The target is a helix-turn-helix domain protein from Pelotomaculum sp. PtaB.Bin104; folds of this kind commonly bind DNA. The chain used, which may be one domain of the full protein, is MGKKLTVSMARKEFFNNLVSEWSLYEAIKRKRLPAVHIGRRVLLDEDSLRIWWERQQEDSVKQTESIGYGKIRRIQ

The site combined hydrophobic and charged surface. F14, F15, L18, V19, W52 and W53 offered greasy or aromatic contacts, while K12, E13, E46, R50 and E54 carried charge, and Q56 and Q57 added polar groups. Most of these residues lay in helices; N16, L18 and V19 lay in a loop.

The binder was a nanobody, numbered sequentially along the chain rather than by an antibody scheme. Its starting sequence was QVQLQESGGGLVQPGGSLRLSCAASGDLSNVGAMGWYRQAPGHQRELVAVKFSGGITSYTESVKGRFTISRDNARKMVYLQMNSLKPEDTAVYYCNAQLPVHLDDGFRIALYWGQGTQVTVSS

In silico complex, binder last:
């Protein structure tokens, strides 16, 4: 029962515009970020956004665990 | 690059309080969230609290109502106020910075970690 947010509101209030709308819509399309569709409107739950953010970390960290801090490694 | 240094850990009795500090340096312009994690011996590192750059905070259930994450942008500090401490809170506490990275083949979150500070809650 978190707050419901449009994609635009989620970018602004949750991510300070550091995450693109494209990234959010791709996560929804790929069924990685649950969303409710009401006509043209797409609504996101605050809890789902937190889980999604954590999942992006977990995937990256597990692939680059041996490097640890201060480095960014491509994952795929 | 982002560099992080935790401080403020120590030994405290049950019911006591501590305030952890995390000094951040480097390029903070793209930091999407700052978090506190903890790891007890024999356990996996777990999330304690996170503050997103838009202002939203989240806490693991066991610390809700007792811990508060906050940020001082002017001093480049992130804090964890820990009240009503319990023996179960004994762990090494880590600060991290979480940065979105847009790669050709996907979106990821890069993590930068501090070295940790020990918190021990014991009578």
């Amino acid at each position: 029962m978190g707050k419901k947010l449009t994609v635009s509101m989620a970018r602004k209030e949750f991510f300070n515009n550091l995450v693109s709308e494209w990234s959010l819509y791709e996560a929804i399309k790929r069924k990685r970020l649950p969303a409710v569709h009401i006509g043209r409107r797409v609504l996101l739950d605050e809890d789902s956004l937190r889980i999604w953010w954590e999942r992006q970390q977990e995937d990256s960290v597990k692939q680059t665990e041996s490097i640890g801090y201060g480095k960014i490694r491509r994952i795929q | 690059q982002v560099q992080l240094q935790e401080s403020g850990g120590g030994l405290v009795q049950p019911g006591g309080s501590l305030r952890l500090s995390c000094a951040a340096s480097g390029d903070l312009s793209n930091v999407g969230a700052m978090g506190w994690y903890r790891q007890a011996p024999g356990h996996q590192r777990e999330l304690v609290a996170v503050k997103f750059s838009g202002g939203i905070t989240s806490y693991t259930e066991s610390v809700k109502g007792r811990f508060t994450i906050s940020r001082d942008n002017a001093r480049k500090m992130v804090y964890l106020q820990m009240n009503s401490l319990k023996p179960e809170d004994t762990a090494v506490y880590y600060c991290n910075a979480q940065l979105p990275v847009h790669l050709d083949d996907g979106f990821r979150i890069a993590l930068y970690w501090g070295q940790g500070t020990q918190v021990t809650v014991s009578s």

No laboratory measurement was made: structures were computed, and each effect was called from a structure prediction model's own rating of the interface. Each round's changes were made together on the running best, which was replaced only by a variant predicted to bind better.

## Round 1: F52I and S53L

Both changes fell in CDR2 of the starting design. The binder's F52 lay against target F14, F15, R50 and W53, and the S53 side chain hydrogen-bonded to the backbone of F15. Carrying F52I and S53L, the binder was predicted to be impaired in binding relative to the running best. Neither new side chain was placed reliably. A likely reason is that isoleucine lacks the aromatic ring and leucine cannot make the serine's hydrogen bond.

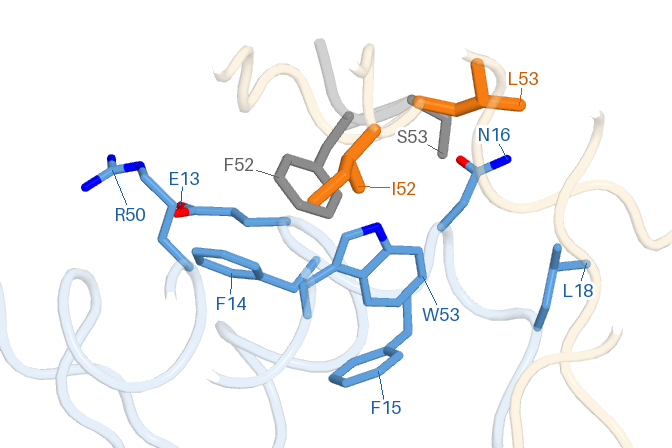
Close-up of F52I and S53L near target F14, F15, R50 and W53, with the old side chains gray, the new ones orange and the target's residues blue. The close-ups each come from a single predicted structure, whose polar contacts are dashed; the description keeps to bonds found in a majority of the models.

## Round 2: G54Y, P100W and L103W

In CDR2, the binder's G54 made a backbone-to-backbone hydrogen bond with target F14. In CDR3, P100 came only lightly near L18 and W53, and L103 had no lasting contact. Per the run, G54Y, P100W and L103W together appeared to compromise predicted binding severely. The model could not settle the three new side chains. Adding three bulky aromatics at once may have crowded the loops, though the culprit cannot be singled out.

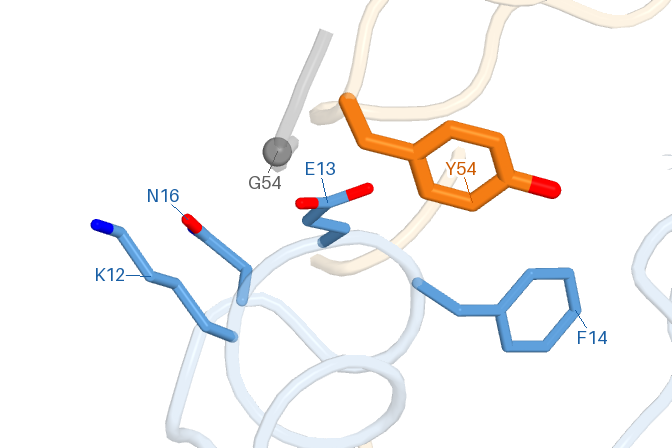
Close-up of G54Y near target K12, E13, F14 and N16.

## Round 3: G54H and F107L

G54 again offered its backbone bond to F14, while the binder's F107, in CDR3, sat against target V19, S23, W52 and Q56. Predicted engagement of the target by the G54H and F107L variant persisted essentially unchanged, so the running best stayed. H54 now touched E13 and F14, and L107 touched V19, A27 and W52. The binder shifted, with small contacts gained and lost elsewhere. Leucine probably kept enough hydrophobic contact to stand in for phenylalanine.

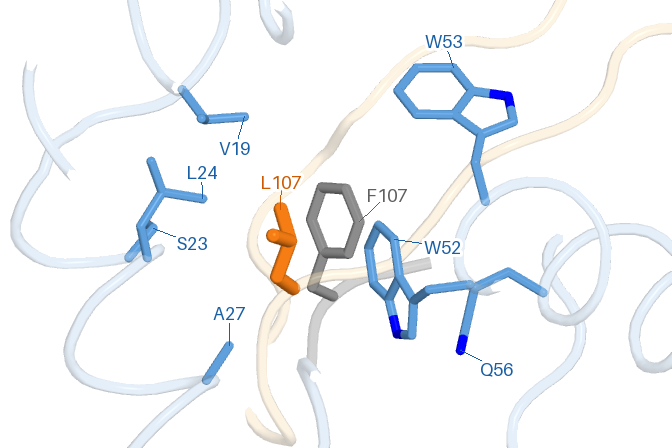
Close-up of F107L near target V19, A27, W52 and Q56.

## Round 4: F52A, G54Q and I109G

This round altered F52, with its contacts to F14, F15, R50 and W53; G54, with its backbone bond to F14; and I109 in CDR3, which rested on W53, Q56 and Q57. Following F52A, G54Q and I109G, this binder was expected to bind the target far less tightly. No dependable placement emerged for the new residues. Two hydrophobic side chains had been cut back to almost nothing, which probably cost contact with the site's aromatic surface.

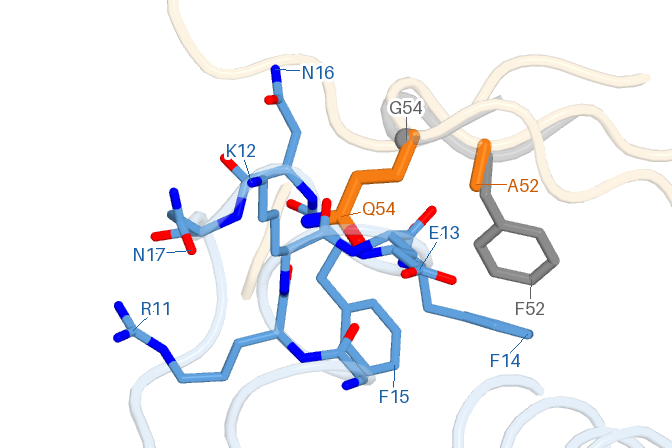
Close-up of F52A and G54Q, laid onto the earlier design's pose, near target E13, F14 and F15.

## Round 5: G54Y, S58R and F107W

Besides G54 and F107, with the contacts already described, this round changed S58 in CDR2, whose side chain hydrogen-bonded to target R50. Carrying G54Y, S58R and F107W, the binder was predicted to be impaired in binding relative to the running best. All three replacements were left without a trustworthy position. One plausible contributor is charge: S58R set a positive side chain facing the target's positive R50.

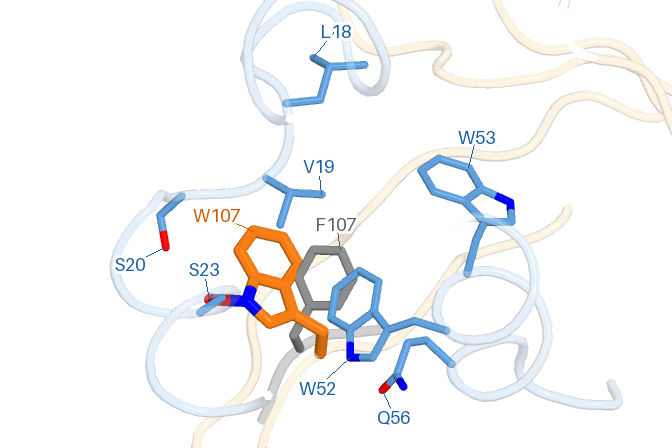
Close-up of F107W near target V19, S23, W52 and Q56.

## Round 6: F107W and L111I

Both changes were in CDR3. F107 filled its place by V19, S23, W52 and Q56, and L111 touched Q57. Per the run, F107W with L111I appeared to compromise predicted binding. The model was unsure where either new side chain went. Tryptophan is larger than phenylalanine and may have been too big for this spot, but L111I could also have contributed.

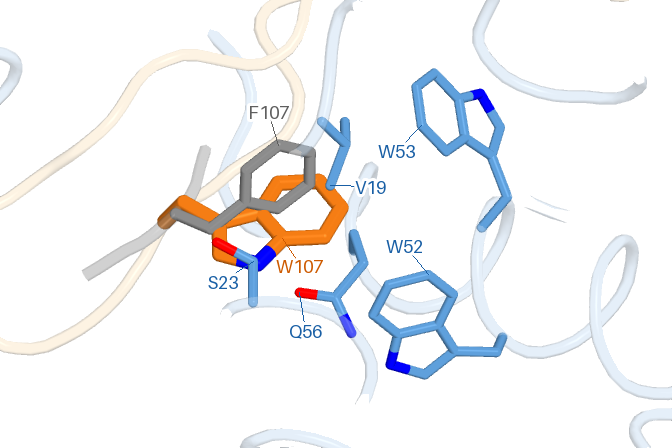
Close-up of F107W near target V19, S23, W52 and Q56.

## Round 7: S58G and A110G

S58 bonded to R50 through its side chain, and A110, near the end of CDR3, touched target I72. Predicted engagement of the target by the S58G and A110G variant persisted at about the same level, and the running best was kept. G58 retained only a faint contact with R50, and G110 one with S60. As the binder shifted, framework residue Y37 gained a hydrogen bond to E54, which may have offset the lost serine bond.

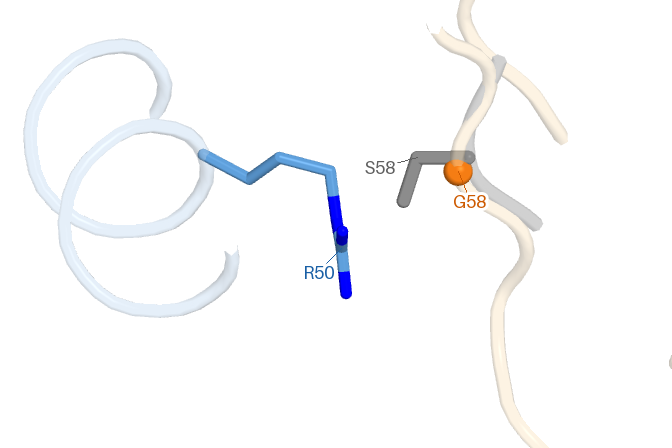
Close-up of S58G beside target R50.

## Round 8: Q98N and D104Y

The binder's Q98, in CDR3, hydrogen-bonded to target W53 and Q57 and also lay against W53. D104, in the same loop, had no stable partner. Following Q98N and D104Y, this binder was expected to bind the target less tightly. Neither new residue was modelled with confidence. Asparagine is shorter than glutamine and may not have reached both partners.

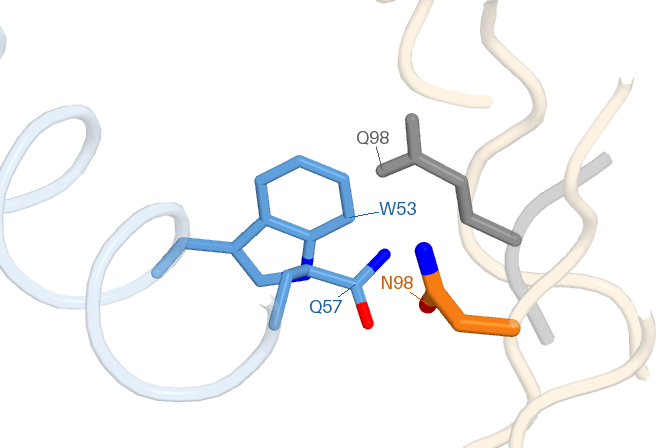
Close-up of Q98N near target W53 and Q57.

## Round 9: P100I, I109V and A110K

All three changes were in CDR3. P100 had slight contact with L18 and W53, I109 rested on W53, Q56 and Q57, and A110 touched I72. Carrying P100I, I109V and A110K, the binder was predicted to be improved in binding relative to the running best, and all three changes were carried forward. I100 now lay against L18, V19 and W53. V109 kept its contacts and added backbone-to-backbone bonds with Q56 and E58, while K110 had no steady partner. The extra hydrophobic contact at position 100 probably helped.

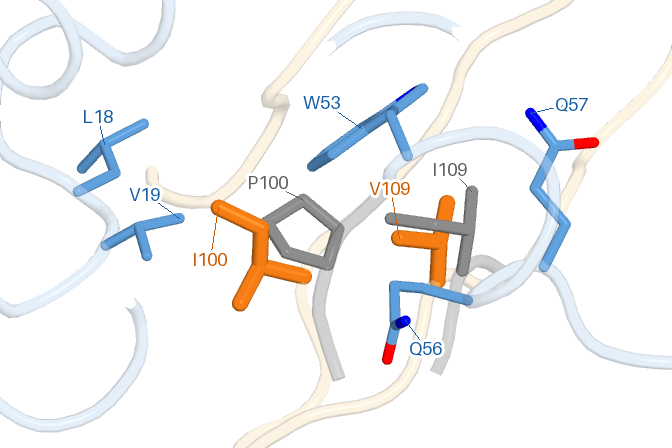
Close-up of P100I and I109V near target L18, V19, W53, Q56 and Q57.

## Round 10: I56T, I100V and V109I

In the new running best, I56 of CDR2 touched E13, F14 and E46 and made a backbone bond with E13. I100 and V109 had the contacts just described. Per the run, I56T, I100V and V109I together appeared to compromise predicted binding. T56 kept the backbone bond but lost E46, V100 lost V19, and I109 lost its backbone bonds. S53 also lost its bonds to F14 and F15. The weakened hydrogen bonding may explain the drop, without identifying which change was responsible.

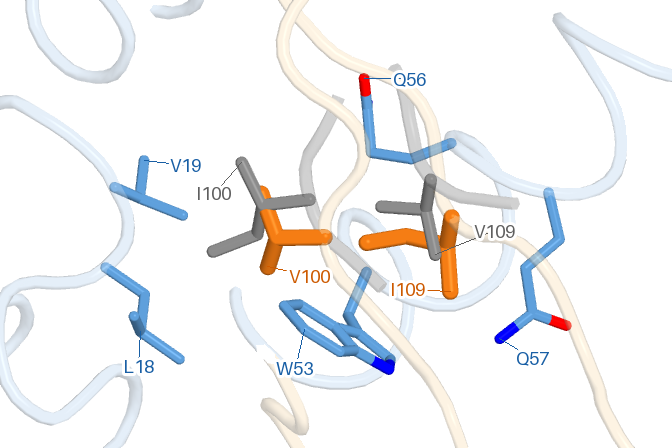
Close-up of I100V and V109I near target L18, V19, W53, Q56 and Q57.

## Round 11: G32D, S53G and H102Y

G32 in CDR1 was close to F14, L18 and W53 without firm contact, and H102 in CDR3 was similarly loose beside L18. S53 bonded to F14 through its backbone and to the F15 backbone through its side chain. Predicted engagement of the target by the G32D, S53G and H102Y variant waned sharply. D32 reached F15 and W53, and Y102 bonded to the L18 backbone, but both S53 bonds vanished, as did backbone bonds from G54 and G55. Glycine has no side chain to replace the serine's bond, a probable part of the loss.

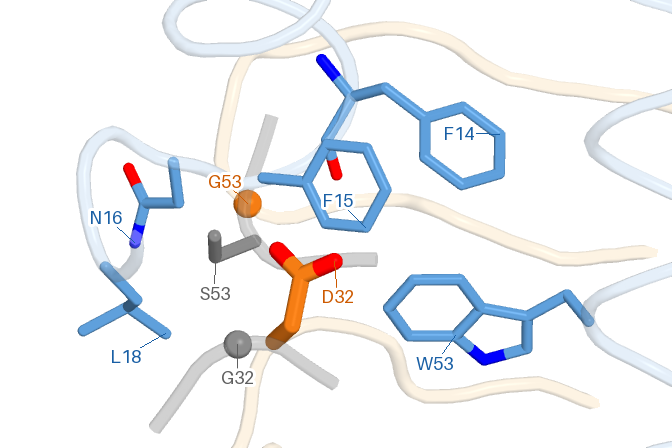
Close-up of G32D and S53G near target F14, F15, N16, L18 and W53.

## Round 12: S53K and Q98N

S53 held its two bonds to F14 and F15, and Q98 its hydrogen bonds to W53 and Q57. Following S53K and Q98N, this binder was expected to bind the target far less tightly. Neither replacement had a clear modelled position. Lysine is much longer than serine and may not have fitted where the small side chain had bonded, while Q98N may have added its own cost.

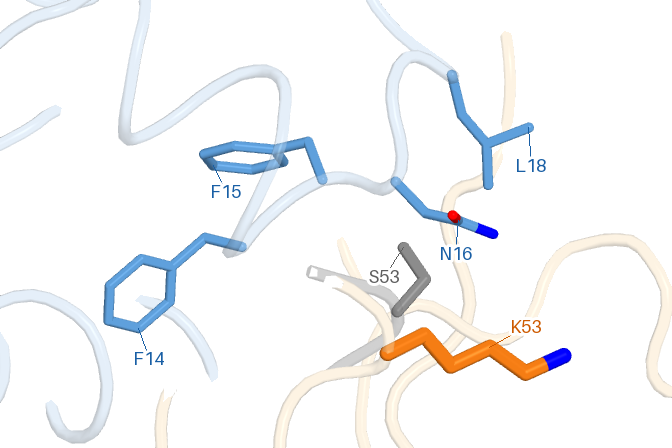
Close-up of S53K near target F14, F15, N16 and L18.

## Round 13: I100V and V109P

I100 touched L18, V19 and W53; V109 touched W53, Q56 and Q57 and had backbone bonds with Q56 and E58. Carrying I100V and V109P, the binder was predicted to be greatly improved in binding relative to the running best, and both changes were carried forward. V100 kept only V19, and P109 kept its three side-chain contacts but not the backbone bonds. Y37 gained hydrogen bonds to E54 and Q57. Those polar contacts may have helped, but the contacts alone do not account for so large a gain.

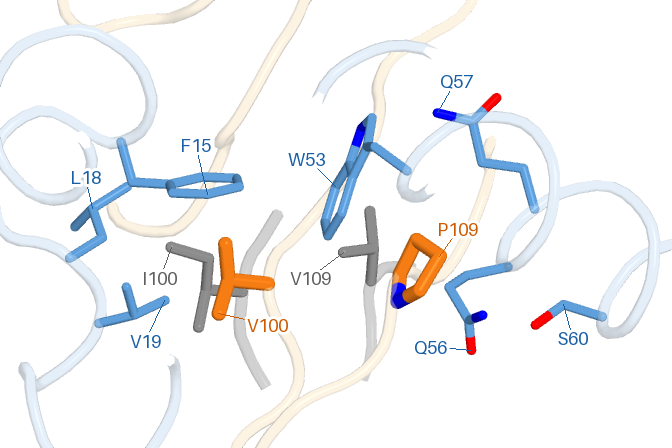
Close-up of I100V and V109P near target L18, V19, W53, Q56 and Q57.

## Round 14: G54R and P109K

G54 still had its backbone bond to F14, and P109 sat against W53, Q56 and Q57. Per the run, G54R with P109K appeared to compromise predicted binding severely. R54 moved against K12 and E13. K109 bonded to the backbones of W53, E54 and Q56, yet Y37 lost its bond to Q57 and S53 its backbone bond to F14. Placing R54 beside the like-charged K12 may have been unfavorable.

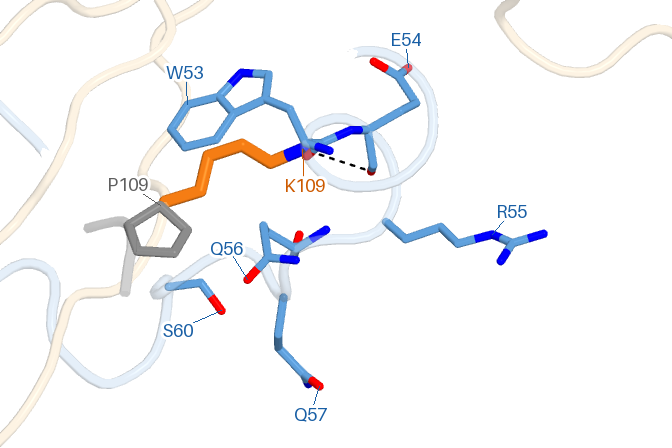
Close-up of P109K near target W53, E54, Q56 and Q57.

## Round 15: S29I and P109H

S29, in CDR1, had only marginal contact with L18, whereas P109 rested on W53, Q56 and Q57. Predicted engagement of the target by the S29I and P109H variant waned sharply. The model gave neither new side chain a reliable location. Histidine is more polar than proline and may have suited the W53 surface less well, though S29I was not tested separately.

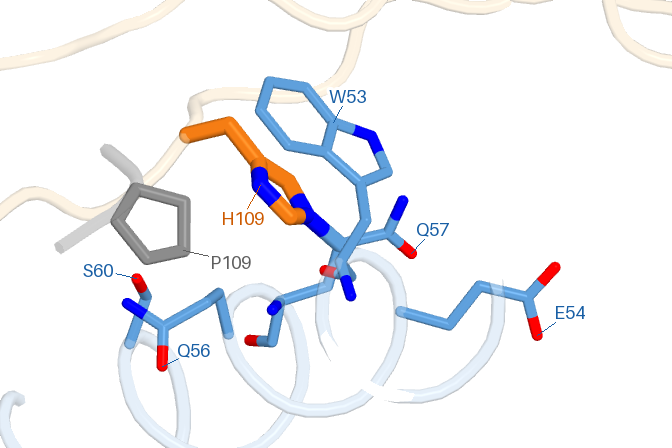
Close-up of P109H near target W53, E54, Q56 and Q57.

## Round 16: G32T and D104E

G32 lay near F14, F15 and L18 without firm contact, and D104 was loosely near W22. Following G32T and D104E, this binder was expected to bind the target far less tightly. T32 actually gained a bond to the F14 backbone and contact with W53, while E104 found no steady partner. Y37 lost its bond to Q57, and F52 lost F15. Added bulk at glycine 32 may have disturbed these neighbors.

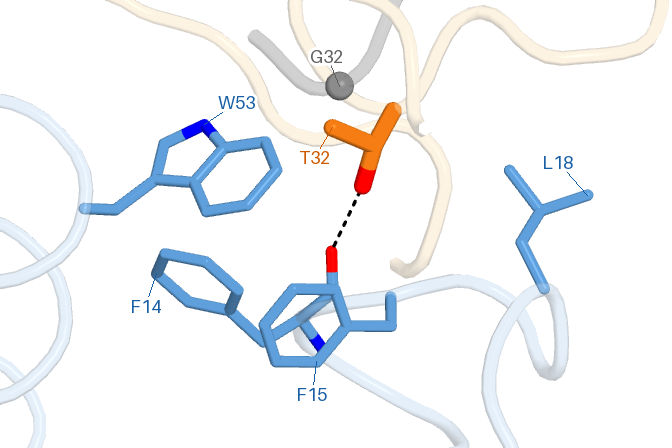
Close-up of G32T near target F14, F15, L18 and W53.

## Round 17: A33M and S58D

A33, in CDR1, made slight contact with W53, and S58 bonded to R50 and lay against it. Carrying A33M and S58D, the binder was predicted to be severely impaired in binding relative to the running best. Neither new side chain was positioned with confidence. Aspartate's charge should in principle suit R50, so the contacts do not explain the result; the larger methionine may have fitted poorly.

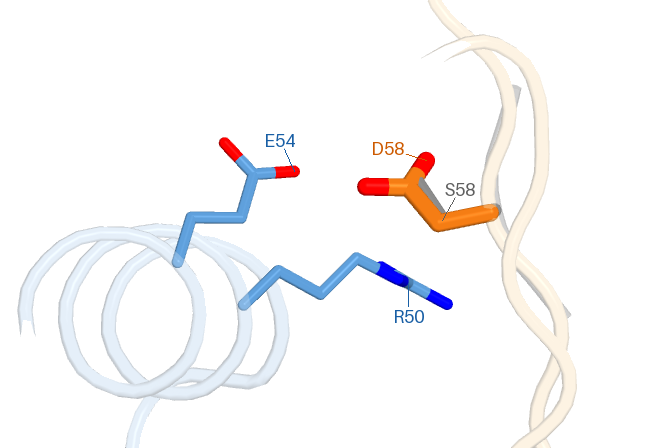
Close-up of S58D near target R50 and E54.

## What the site favored

The overall best was the round 13 design, which differed from the start by P100V, I109P and A110K and was predicted to bind far better. Its sequence was QVQLQESGGGLVQPGGSLRLSCAASGDLSNVGAMGWYRQAPGHQRELVAVKFSGGITSYTESVKGRFTISRDNARKMVYLQMNSLKPEDTAVYYCNAQLVVHLDDGFRPKLYWGQGTQVTVSS

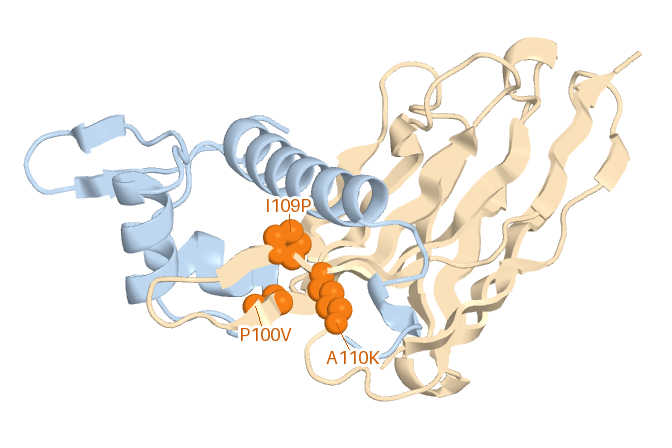
The whole final complex, with the target pale blue, the binder pale orange and the side chains that differ from the start shown as orange spheres.

Every round combined changes, so these lessons are tentative. The predictions favored an aromatic F52 against F14, F15, R50 and W53, and a small, hydrogen-bonding S53 beside F14 and F15. Leucine, glycine and lysine at position 53 all appeared in weaker variants. G54 was best left alone: histidine was tolerated, but tyrosine, glutamine and arginine came with losses. I56 supplied hydrophobic contact near F14.

In CDR3, the predictions favored Q98 for W53 and Q57, and a hydrophobic residue of moderate size at position 107, where leucine was tolerated but tryptophan twice accompanied losses. A compact hydrophobic residue suited position 100 beside V19, and proline suited position 109 against W53, Q56 and Q57; glycine, lysine and histidine there came with losses. Y37 added polar contacts to E54 and Q57.

S58 bonded to R50, yet glycine was tolerated there, so that bond seemed useful rather than essential; arginine and aspartate both accompanied losses. Position 110 accepted alanine, glycine or lysine without clear dependence on contact. The predictions advised against adding bulk at G32 or A33, shortening Q98, or trading the hydrophobic contacts around W53 for polar or charged ones.